# Editing a minibinder against a bacterial DNA methyltransferase involved in repair

The target was a bacterial methylated-DNA--protein-cysteine methyltransferase.

Target sequence: MNRIITSIYHSPAGDMLLGSYDGKLCLCDWNIPTRRPGIDGRISRYLNTDFVEGRSDVIDRTIIQLDEYFTRQRTTFDIPLLFCGSEFQCRVWNELLNIPYGDTASYKELAQKISNPDAVRAVASANASNAISILVPCHRVIGSNGKLTGYAGGLEAKRLLLDLESRFIVYSL

Starting binder sequence: MVREYLERFLEKYKNLKNLGEAIDLFVEFLKEEYGIDFDKYPEAREERREYVFELIAFLKEKGVAMKKNQ

The two are predicted to dock like this:
Amino acid sequence: MNRIITSIYHSPAGDMLLGSYDGKLCLCDWNIPTRRPGIDGRISRYLNTDFVEGRSDVIDRTIIQLDEYFTRQRTTFDIPLLFCGSEFQCRVWNELLNIPYGDTASYKELAQKISNPDAVRAVASANASNAISILVPCHRVIGSNGKLTGYAGGLEAKRLLLDLESRFIVYSL
Amino acid sequence: MVREYLERFLEKYKNLKNLGEAIDLFVEFLKEEYGIDFDKYPEAREERREYVFELIAFLKEKGVAMKKNQ
Repeated sequence: MNRIITSIYHSPAGDMLLGSYDGKLCLCDWNIPTRRPGIDGRISRYLNTDFVEGRSDVIDRTIIQLDEYFTRQRTTFDIPLLFCGSEFQCRVWNELLNIPYGDTASYKELAQKISNPDAVRAVASANASNAISILVPCHRVIGSNGKLTGYAGGLEAKRLLLDLESRFIVYSL
Repeated sequence: MVREYLERFLEKYKNLKNLGEAIDLFVEFLKEEYGIDFDKYPEAREERREYVFELIAFLKEKGVAMKKNQ
């Protein structure tokens, strides 16, 4: 029986719970107690299995790539992802992958990209339920007025991630 | 040891604009001032992580907020 293998990653922005199933990453979420019932429950129901602490090759590769991300050696990830959500949620999460490192998008722009410009609240809800933080870059979505309107890991973590992704060129033209 | 490097780094660079800038400058600072070159070692990823994560923690401890130039 395949189970969801989990480990803790200690990031400079806060601890994260990593989870893998059948060679794919299905969970990389801020380790915050209030998020565990909703997020973990959805994944457990979707995969019809439960969690066990352990190690997996995909978790180990994810940790390496997160270390590279936090030290500015990596701007994109090549980890196989498994989205455990509704068709609408998956559509939103897939569109998040198109927001480049160092860029941002508004919730309204994201709703337009999925051909439903009236669904801004539903898009924001799907963004907030993203179980694979950083690799699926929900932190890059901000309010139309440029405000950081919310984030699963808290506004300090969101600001840290956005500041981390700011490029500095010691010399430019 | 890393903390001493961090303190000297922040004395030299007092007007950092964001965390990305701080990381890039700190890596260059270590290379230029102490000959610590992460490109020279097979284990550079873990050593770079140690130094950079300590920089991030140190900036958070000192209450240094990344902000636009005043």

All structures and outcomes here were computed rather than measured, so real binding may differ.

## The binder's second and third helices

The first trial combined p.Arg45Ile and p.Arg48Asp in the binder's third helix. Arg45 had rested against target Ile64 and formed a salt bridge with Asp67, while Arg48 had hydrogen-bonded to target Gln73 and the backbone of Thr71. Together, the edits were predicted to worsen binding greatly. No reliable bound arrangement emerged. Replacing two positive side chains with a neutral and a negative one probably suited this acidic stretch of target poorly.

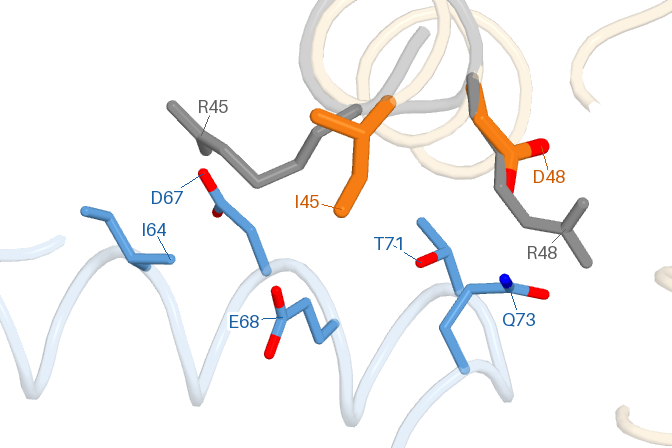
Edits p.Arg45Ile and p.Arg48Asp are overlaid on the parent pose, with old side chains gray, new ones orange, and target Ile64, Asp67, Thr71 and Gln73 blue. The close-ups each come from a single predicted structure, whose polar contacts are dashed; the text counts only contacts that most of the models share.

The second trial made p.Phe53Glu in the same helix, where the ring had lain against target Pro12 and Phe70. The predicted effect on binding was strongly unfavorable. The variant could not be placed with confidence, plausibly because a carboxylate is costly to bury against nonpolar side chains.

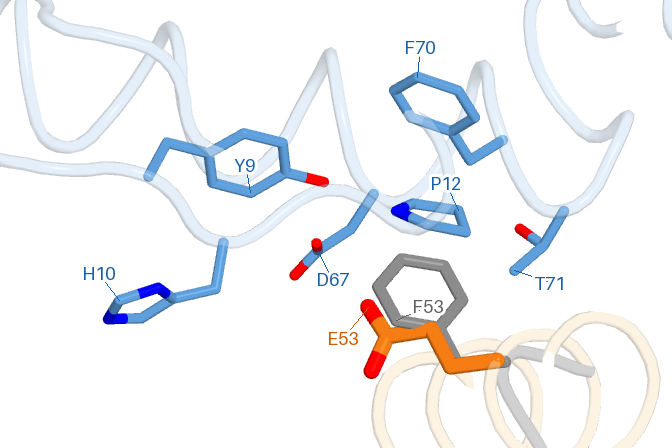
Edit p.Phe53Glu is overlaid on the parent pose near target Pro12 and Phe70.

The third trial paired p.Asp24Tyr with p.Val52Leu. Asp24, in the second helix, had formed a salt bridge with target Arg72, and Val52 had touched target Thr71. Under these edits, modelled affinity went down sharply. The binder's position became uncertain. A lost charge pair or crowding by the larger side chains could have been responsible.

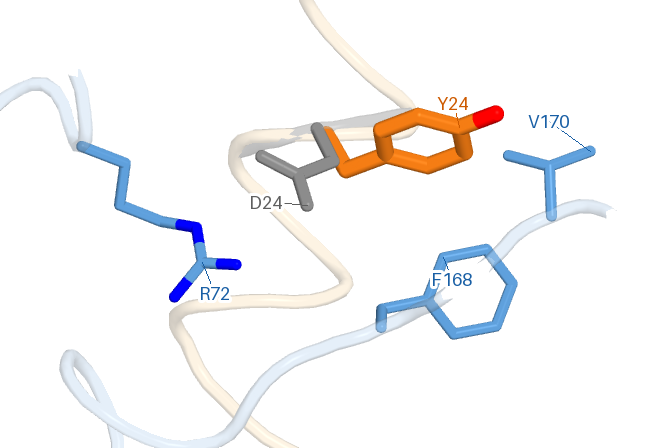
Edit p.Asp24Tyr is overlaid on the parent pose near target Arg72, Phe168 and Val170.

The fourth trial introduced p.Arg48Ser and p.Ile56Gln. Arg48 had reached target Thr71 and Gln73, and Ile56 had leaned on target Pro12. Versus the parent sequence, this variant was expected to be much the weaker binder. It found no dependable placement. Serine may have been too short to replace arginine's hydrogen bonds, and glutamine too polar for the proline ring.

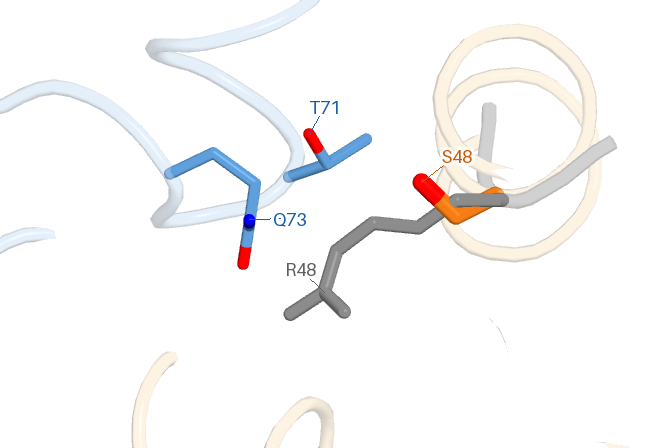
Edit p.Arg48Ser is overlaid on the parent pose near target Thr71 and Gln73.

## The binder's loops and the start of its third helix

The fifth trial made p.Ala65Phe in the binder's C-terminal loop, where alanine had no lasting contact with the target. This edit was predicted to improve binding, and it entered the parent sequence. Phe65 only grazed target Asp163. The larger side chain may have helped settle the loop, but so faint a contact did not explain the gain.

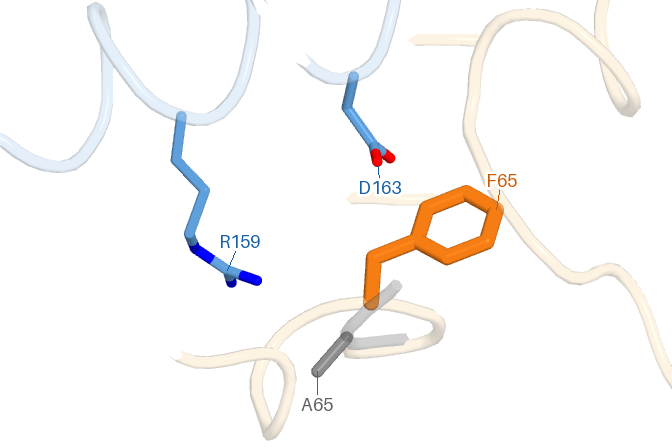
Edit p.Ala65Phe is shown with target Arg159 and Asp163.

The sixth trial tested p.Arg45Tyr, replacing the arginine that met target Ile64 and paired with Asp67. Its computed effect on binding was strongly unfavorable. Tyrosine merely brushed target Ile64, Asp67, Glu68 and Gln73. Binder Asn18 and Phe53 gained contacts with target Asp163 and Thr71 respectively, but binder Leu19 lost a backbone hydrogen bond to Asp163. A stiff, neutral ring probably fitted this acidic patch less well than a flexible cation.

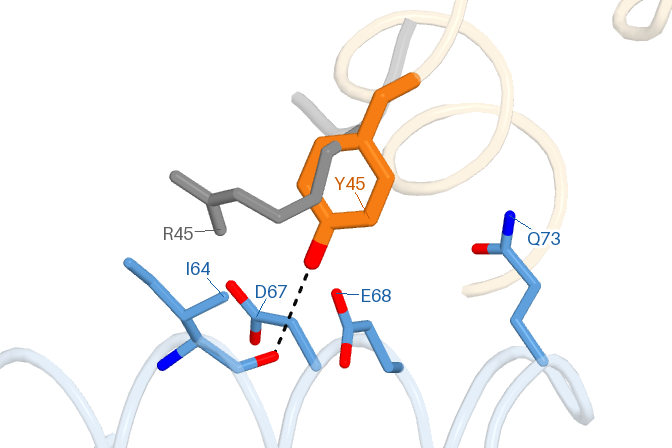
Edit p.Arg45Tyr is shown with target Ile64, Asp67, Glu68 and Gln73.

The seventh trial made p.Asn18Ser in the loop before the second helix, where asparagine had rested on target Ser166. Under this edit, predicted affinity held about steady, and the parent sequence was kept. Serine lightly touched target Asp163, Ser166 and Ile169, suggesting that either small polar residue could serve here.

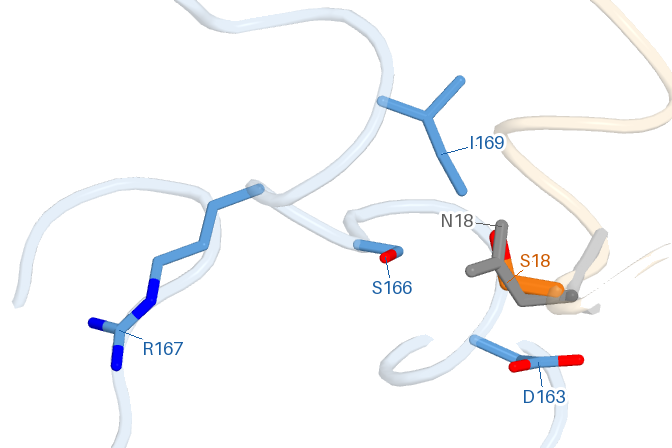
Edit p.Asn18Ser is shown with target Asp163, Ser166 and Ile169.

The eighth trial combined p.Asn18Ser, p.Leu19Ala and p.Phe65Leu. Asn18 had touched target Ser166, Leu19 had nestled against target Leu160, Asp163 and Leu164, and Phe65 had grazed Asp163. Versus the parent sequence, the variant was predicted to be the weaker binder. Ala19 still touched Asp163, as did Ser18, but lost both target leucines and its backbone hydrogen bond. Leu65 skimmed target Leu160, while binder Ile56 gained contact with Leu160 and binder Met66 with target Glu156. Reduced nonpolar burial at position 19 was a likely cost, though it was not isolated.

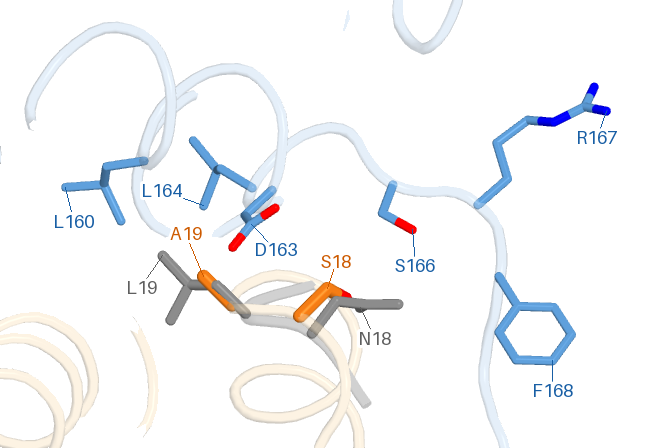
Edits p.Leu19Ala and p.Asn18Ser are shown with target Leu160, Asp163, Leu164 and Ser166.

The ninth trial brought together p.Glu43Asp, p.Arg45Tyr and p.Phe65Leu. Loop residue Glu43 had no regular target partner, Arg45 had engaged target Ile64 and Asp67, and Phe65 had brushed target Asp163. The modelled effect on binding was unfavorable. Asp43 remained unengaged, and Leu65 just reached Asp163. Tyr45 lay against Asp67 and hydrogen-bonded to it, which perhaps could not make up for arginine's charge and its contact with Ile64.

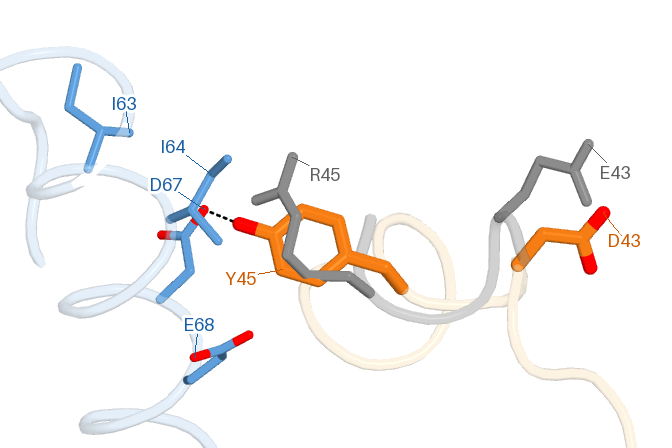
Edits p.Arg45Tyr and p.Glu43Asp are shown with target Ile64, Asp67 and Glu68.

## Around target Leu160, Arg72 and Pro12

The tenth trial paired p.Leu19Val with p.Lys67Tyr. Leu19 had contacted target Leu160, Asp163 and Leu164, and binder Lys67 had skimmed target Arg159. The pair was predicted to leave binding about the same and was not carried forward. Val19 touched only Asp163, and Tyr67 had no stable partner. Binder Asn18 shifted from target Ser166 to Asp163, and binder Gly20 lost its backbone hydrogen bond with Asp163. The contacts did not explain why these losses were tolerated.

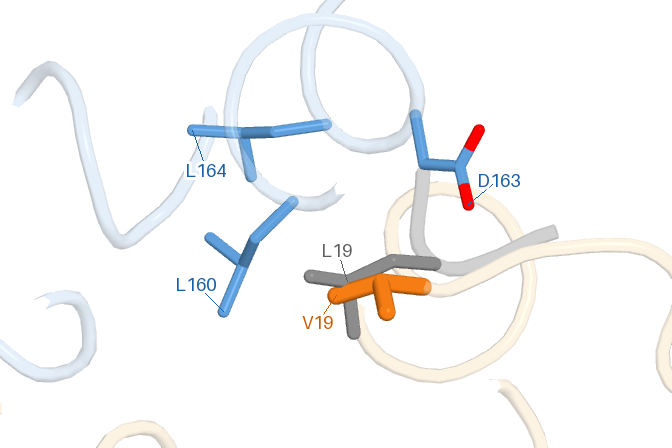
Edit p.Leu19Val is shown with target Leu160, Asp163 and Leu164.

The eleventh trial made p.Asp24Val and p.Phe53Leu. Asp24 had paired with target Arg72 and touched Phe168, while Phe53 had covered target Pro12 and Phe70. Under these edits, expected affinity fell steeply. No trustworthy complex was obtained. Valine could not form a salt bridge, and leucine lacked the ring's broad face, so either edit might have contributed.

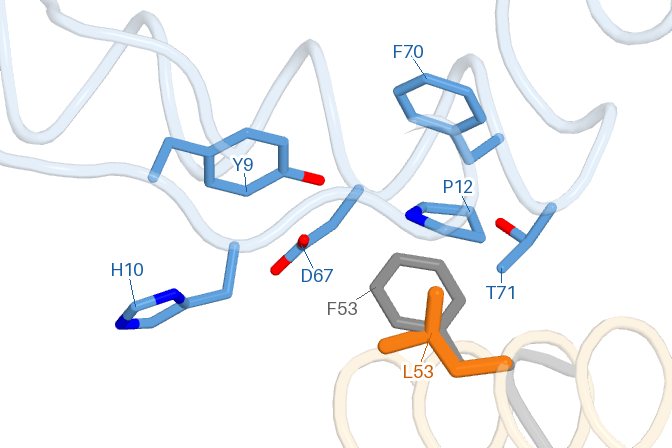
Edit p.Phe53Leu is overlaid on the parent pose near target Pro12 and Phe70.

The twelfth trial joined p.Tyr5Lys and p.Leu6Ala, in the first helix, to p.Asn18Ser. Of the old residues, only Asn18 had a consistent partner, target Ser166. Versus the parent sequence, this variant was predicted to be the stronger binder, and all three edits were kept. Lys5 and Ala6 stayed off the interface, while Ser18 brushed target Asp163, Ser166, Arg167 and Phe168. Binder Phe53 gained contact with target Thr71, and binder Lys60 with target Leu160. Since p.Asn18Ser alone had been neutral, the first-helix edits probably contributed, perhaps by adjusting how the helices sat together.

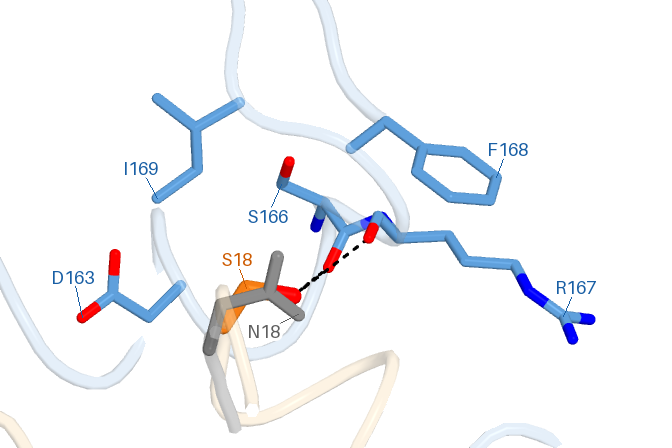
Edit p.Asn18Ser is shown with target Asp163, Ser166, Arg167 and Phe168.

The thirteenth trial combined p.Arg48Val and p.Ile56Thr. Arg48 had hydrogen-bonded to the backbone of target Thr71 and lain along Gln73, and Ile56 had met target Pro12. The computed effect on binding was unfavorable. Thr56 still met Pro12, but Val48 scarcely reached Thr71 and Gln73. The lost reach and hydrogen bond were plausible causes, although threonine's polarity may also have mattered.

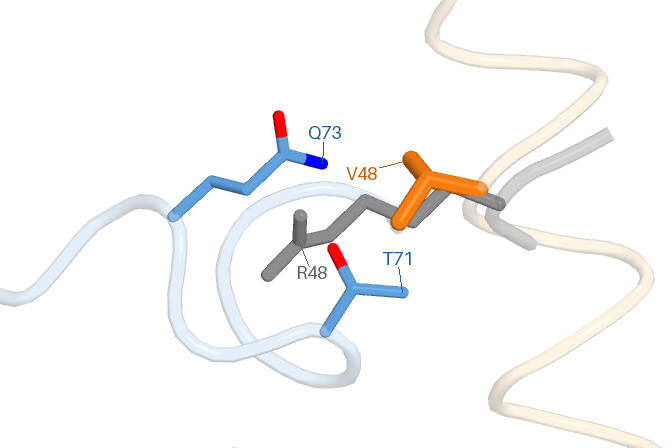
Edit p.Arg48Val is shown with target Thr71 and Gln73.

The fourteenth trial introduced p.Lys17Arg, p.Leu19Phe and p.Lys60Phe. Lys17 had grazed target Ile169, and Leu19 had sat against target Leu160, Asp163 and Leu164. Lys60 had touched Leu160 and hydrogen-bonded to the backbone of target Pro12. Under these edits, predicted affinity dropped sharply. Arg17 had no lasting contact, Phe19 kept Leu160 and Asp163 but lost Leu164, and Phe60 kept only Leu160. Binder Phe53 also parted from target Thr71. The missing hydrogen bond and an awkward fit of the bulky rings may both have counted.

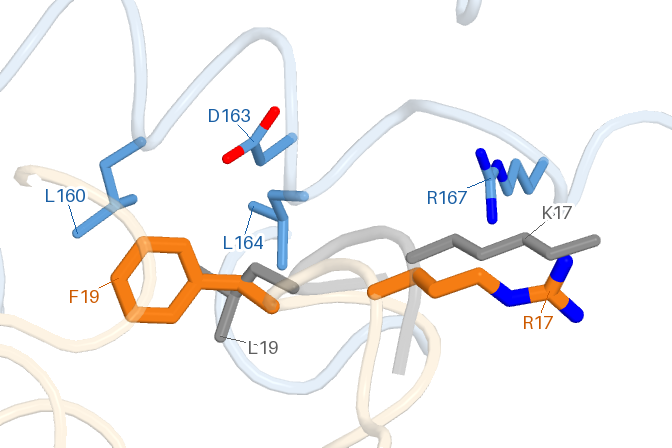
Edits p.Leu19Phe and p.Lys17Arg are shown with target Leu160, Asp163, Leu164 and Arg167.

## The third helix and its surroundings

The fifteenth trial combined p.Lys17Arg, p.Arg48Ala and p.Ile56Arg. Lys17 had skimmed target Ile169, Arg48 had engaged target Thr71 and Gln73, and Ile56 had rested on target Pro12. This set was predicted to worsen binding greatly. The binder could not be positioned reliably. Alanine offered none of arginine's reach, and a long, charged side chain probably sat poorly beside Pro12.

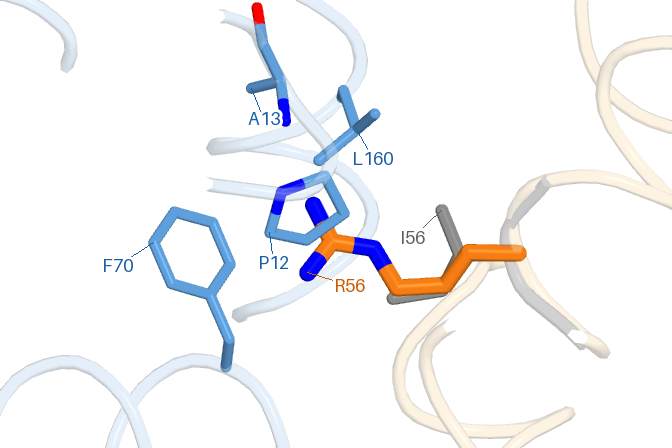
Edit p.Ile56Arg is overlaid on the parent pose near target Pro12, Phe70 and Leu160.

The sixteenth trial paired p.Phe38Leu, in the loop before the third helix, with p.Glu50Lys, within that helix. Neither old residue had touched the target consistently. The predicted effect on binding was strongly favorable, and both edits were kept. Leu38 only brushed target Gln73, and Lys50 had no regular partner. However, binder Tyr41 now lay against target Glu68 and hydrogen-bonded to it, and binder Phe53 reached target Asp67. Leucine may have let the loop shift, and lysine may have complemented the target's acidic helix, but neither edit was tested alone.

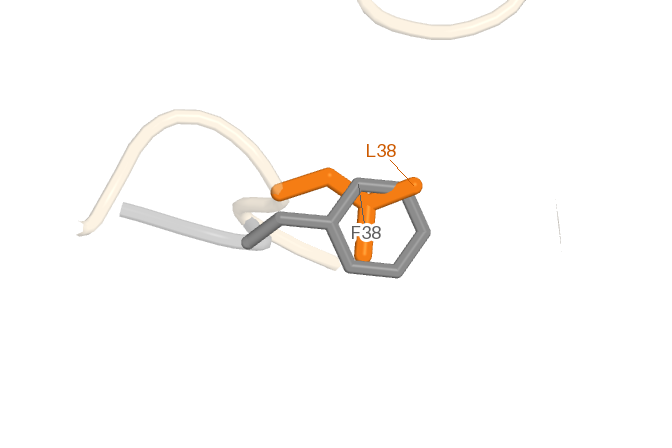
Edit p.Phe38Leu is shown with no target residue near enough to draw.

## The interface as a whole

The sixteenth trial gave the best design overall, predicted to bind far better than the start and with a confidently modelled interface. It carried p.Tyr5Lys, p.Leu6Ala, p.Asn18Ser, p.Phe38Leu, p.Glu50Lys and p.Ala65Phe.

Final binder sequence: MVREKAERFLEKYKNLKSLGEAIDLFVEFLKEEYGIDLDKYPEAREERRKYVFELIAFLKEKGVFMKKNQ

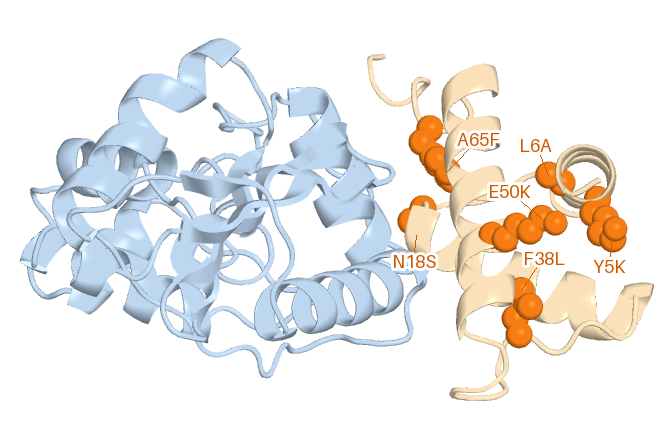
The final complex is shown with the target pale blue, the binder pale orange and side chains that differ from the start as orange spheres.

The predictions favored a binder that covered target Pro12, Phe70 and Thr71 with nonpolar side chains: aromatic Phe53, flanked by Val52 and Ile56. Near target Leu160 and Leu164, they favored a medium aliphatic residue at binder position 19. Valine was tolerated there, whereas variants containing alanine or phenylalanine fared worse, each alongside other edits.

Around these patches, the favored design had polar partners. Binder Asp24 paired with target Arg72, and binder Arg49, never edited, with target Asp67. The long donors Arg48 and Lys60 reached the target backbone at Thr71 and Pro12, while binder Ser18, Gly20 and Tyr41 hydrogen-bonded to target Ser166, Asp163 and Glu68 respectively. Arginine was also preferred at binder position 45, although it ended up against target Ile64 and Glu68 without its original salt bridge.

The predictions argued against putting charge on the Pro12 patch, shortening Arg48, or trading Asp24, Arg45 or Lys60 for aliphatic or aromatic residues, though much of that evidence came from combined edits. They favored preserving this core and editing the binder's loops and positions with little direct target contact, where every gain arose.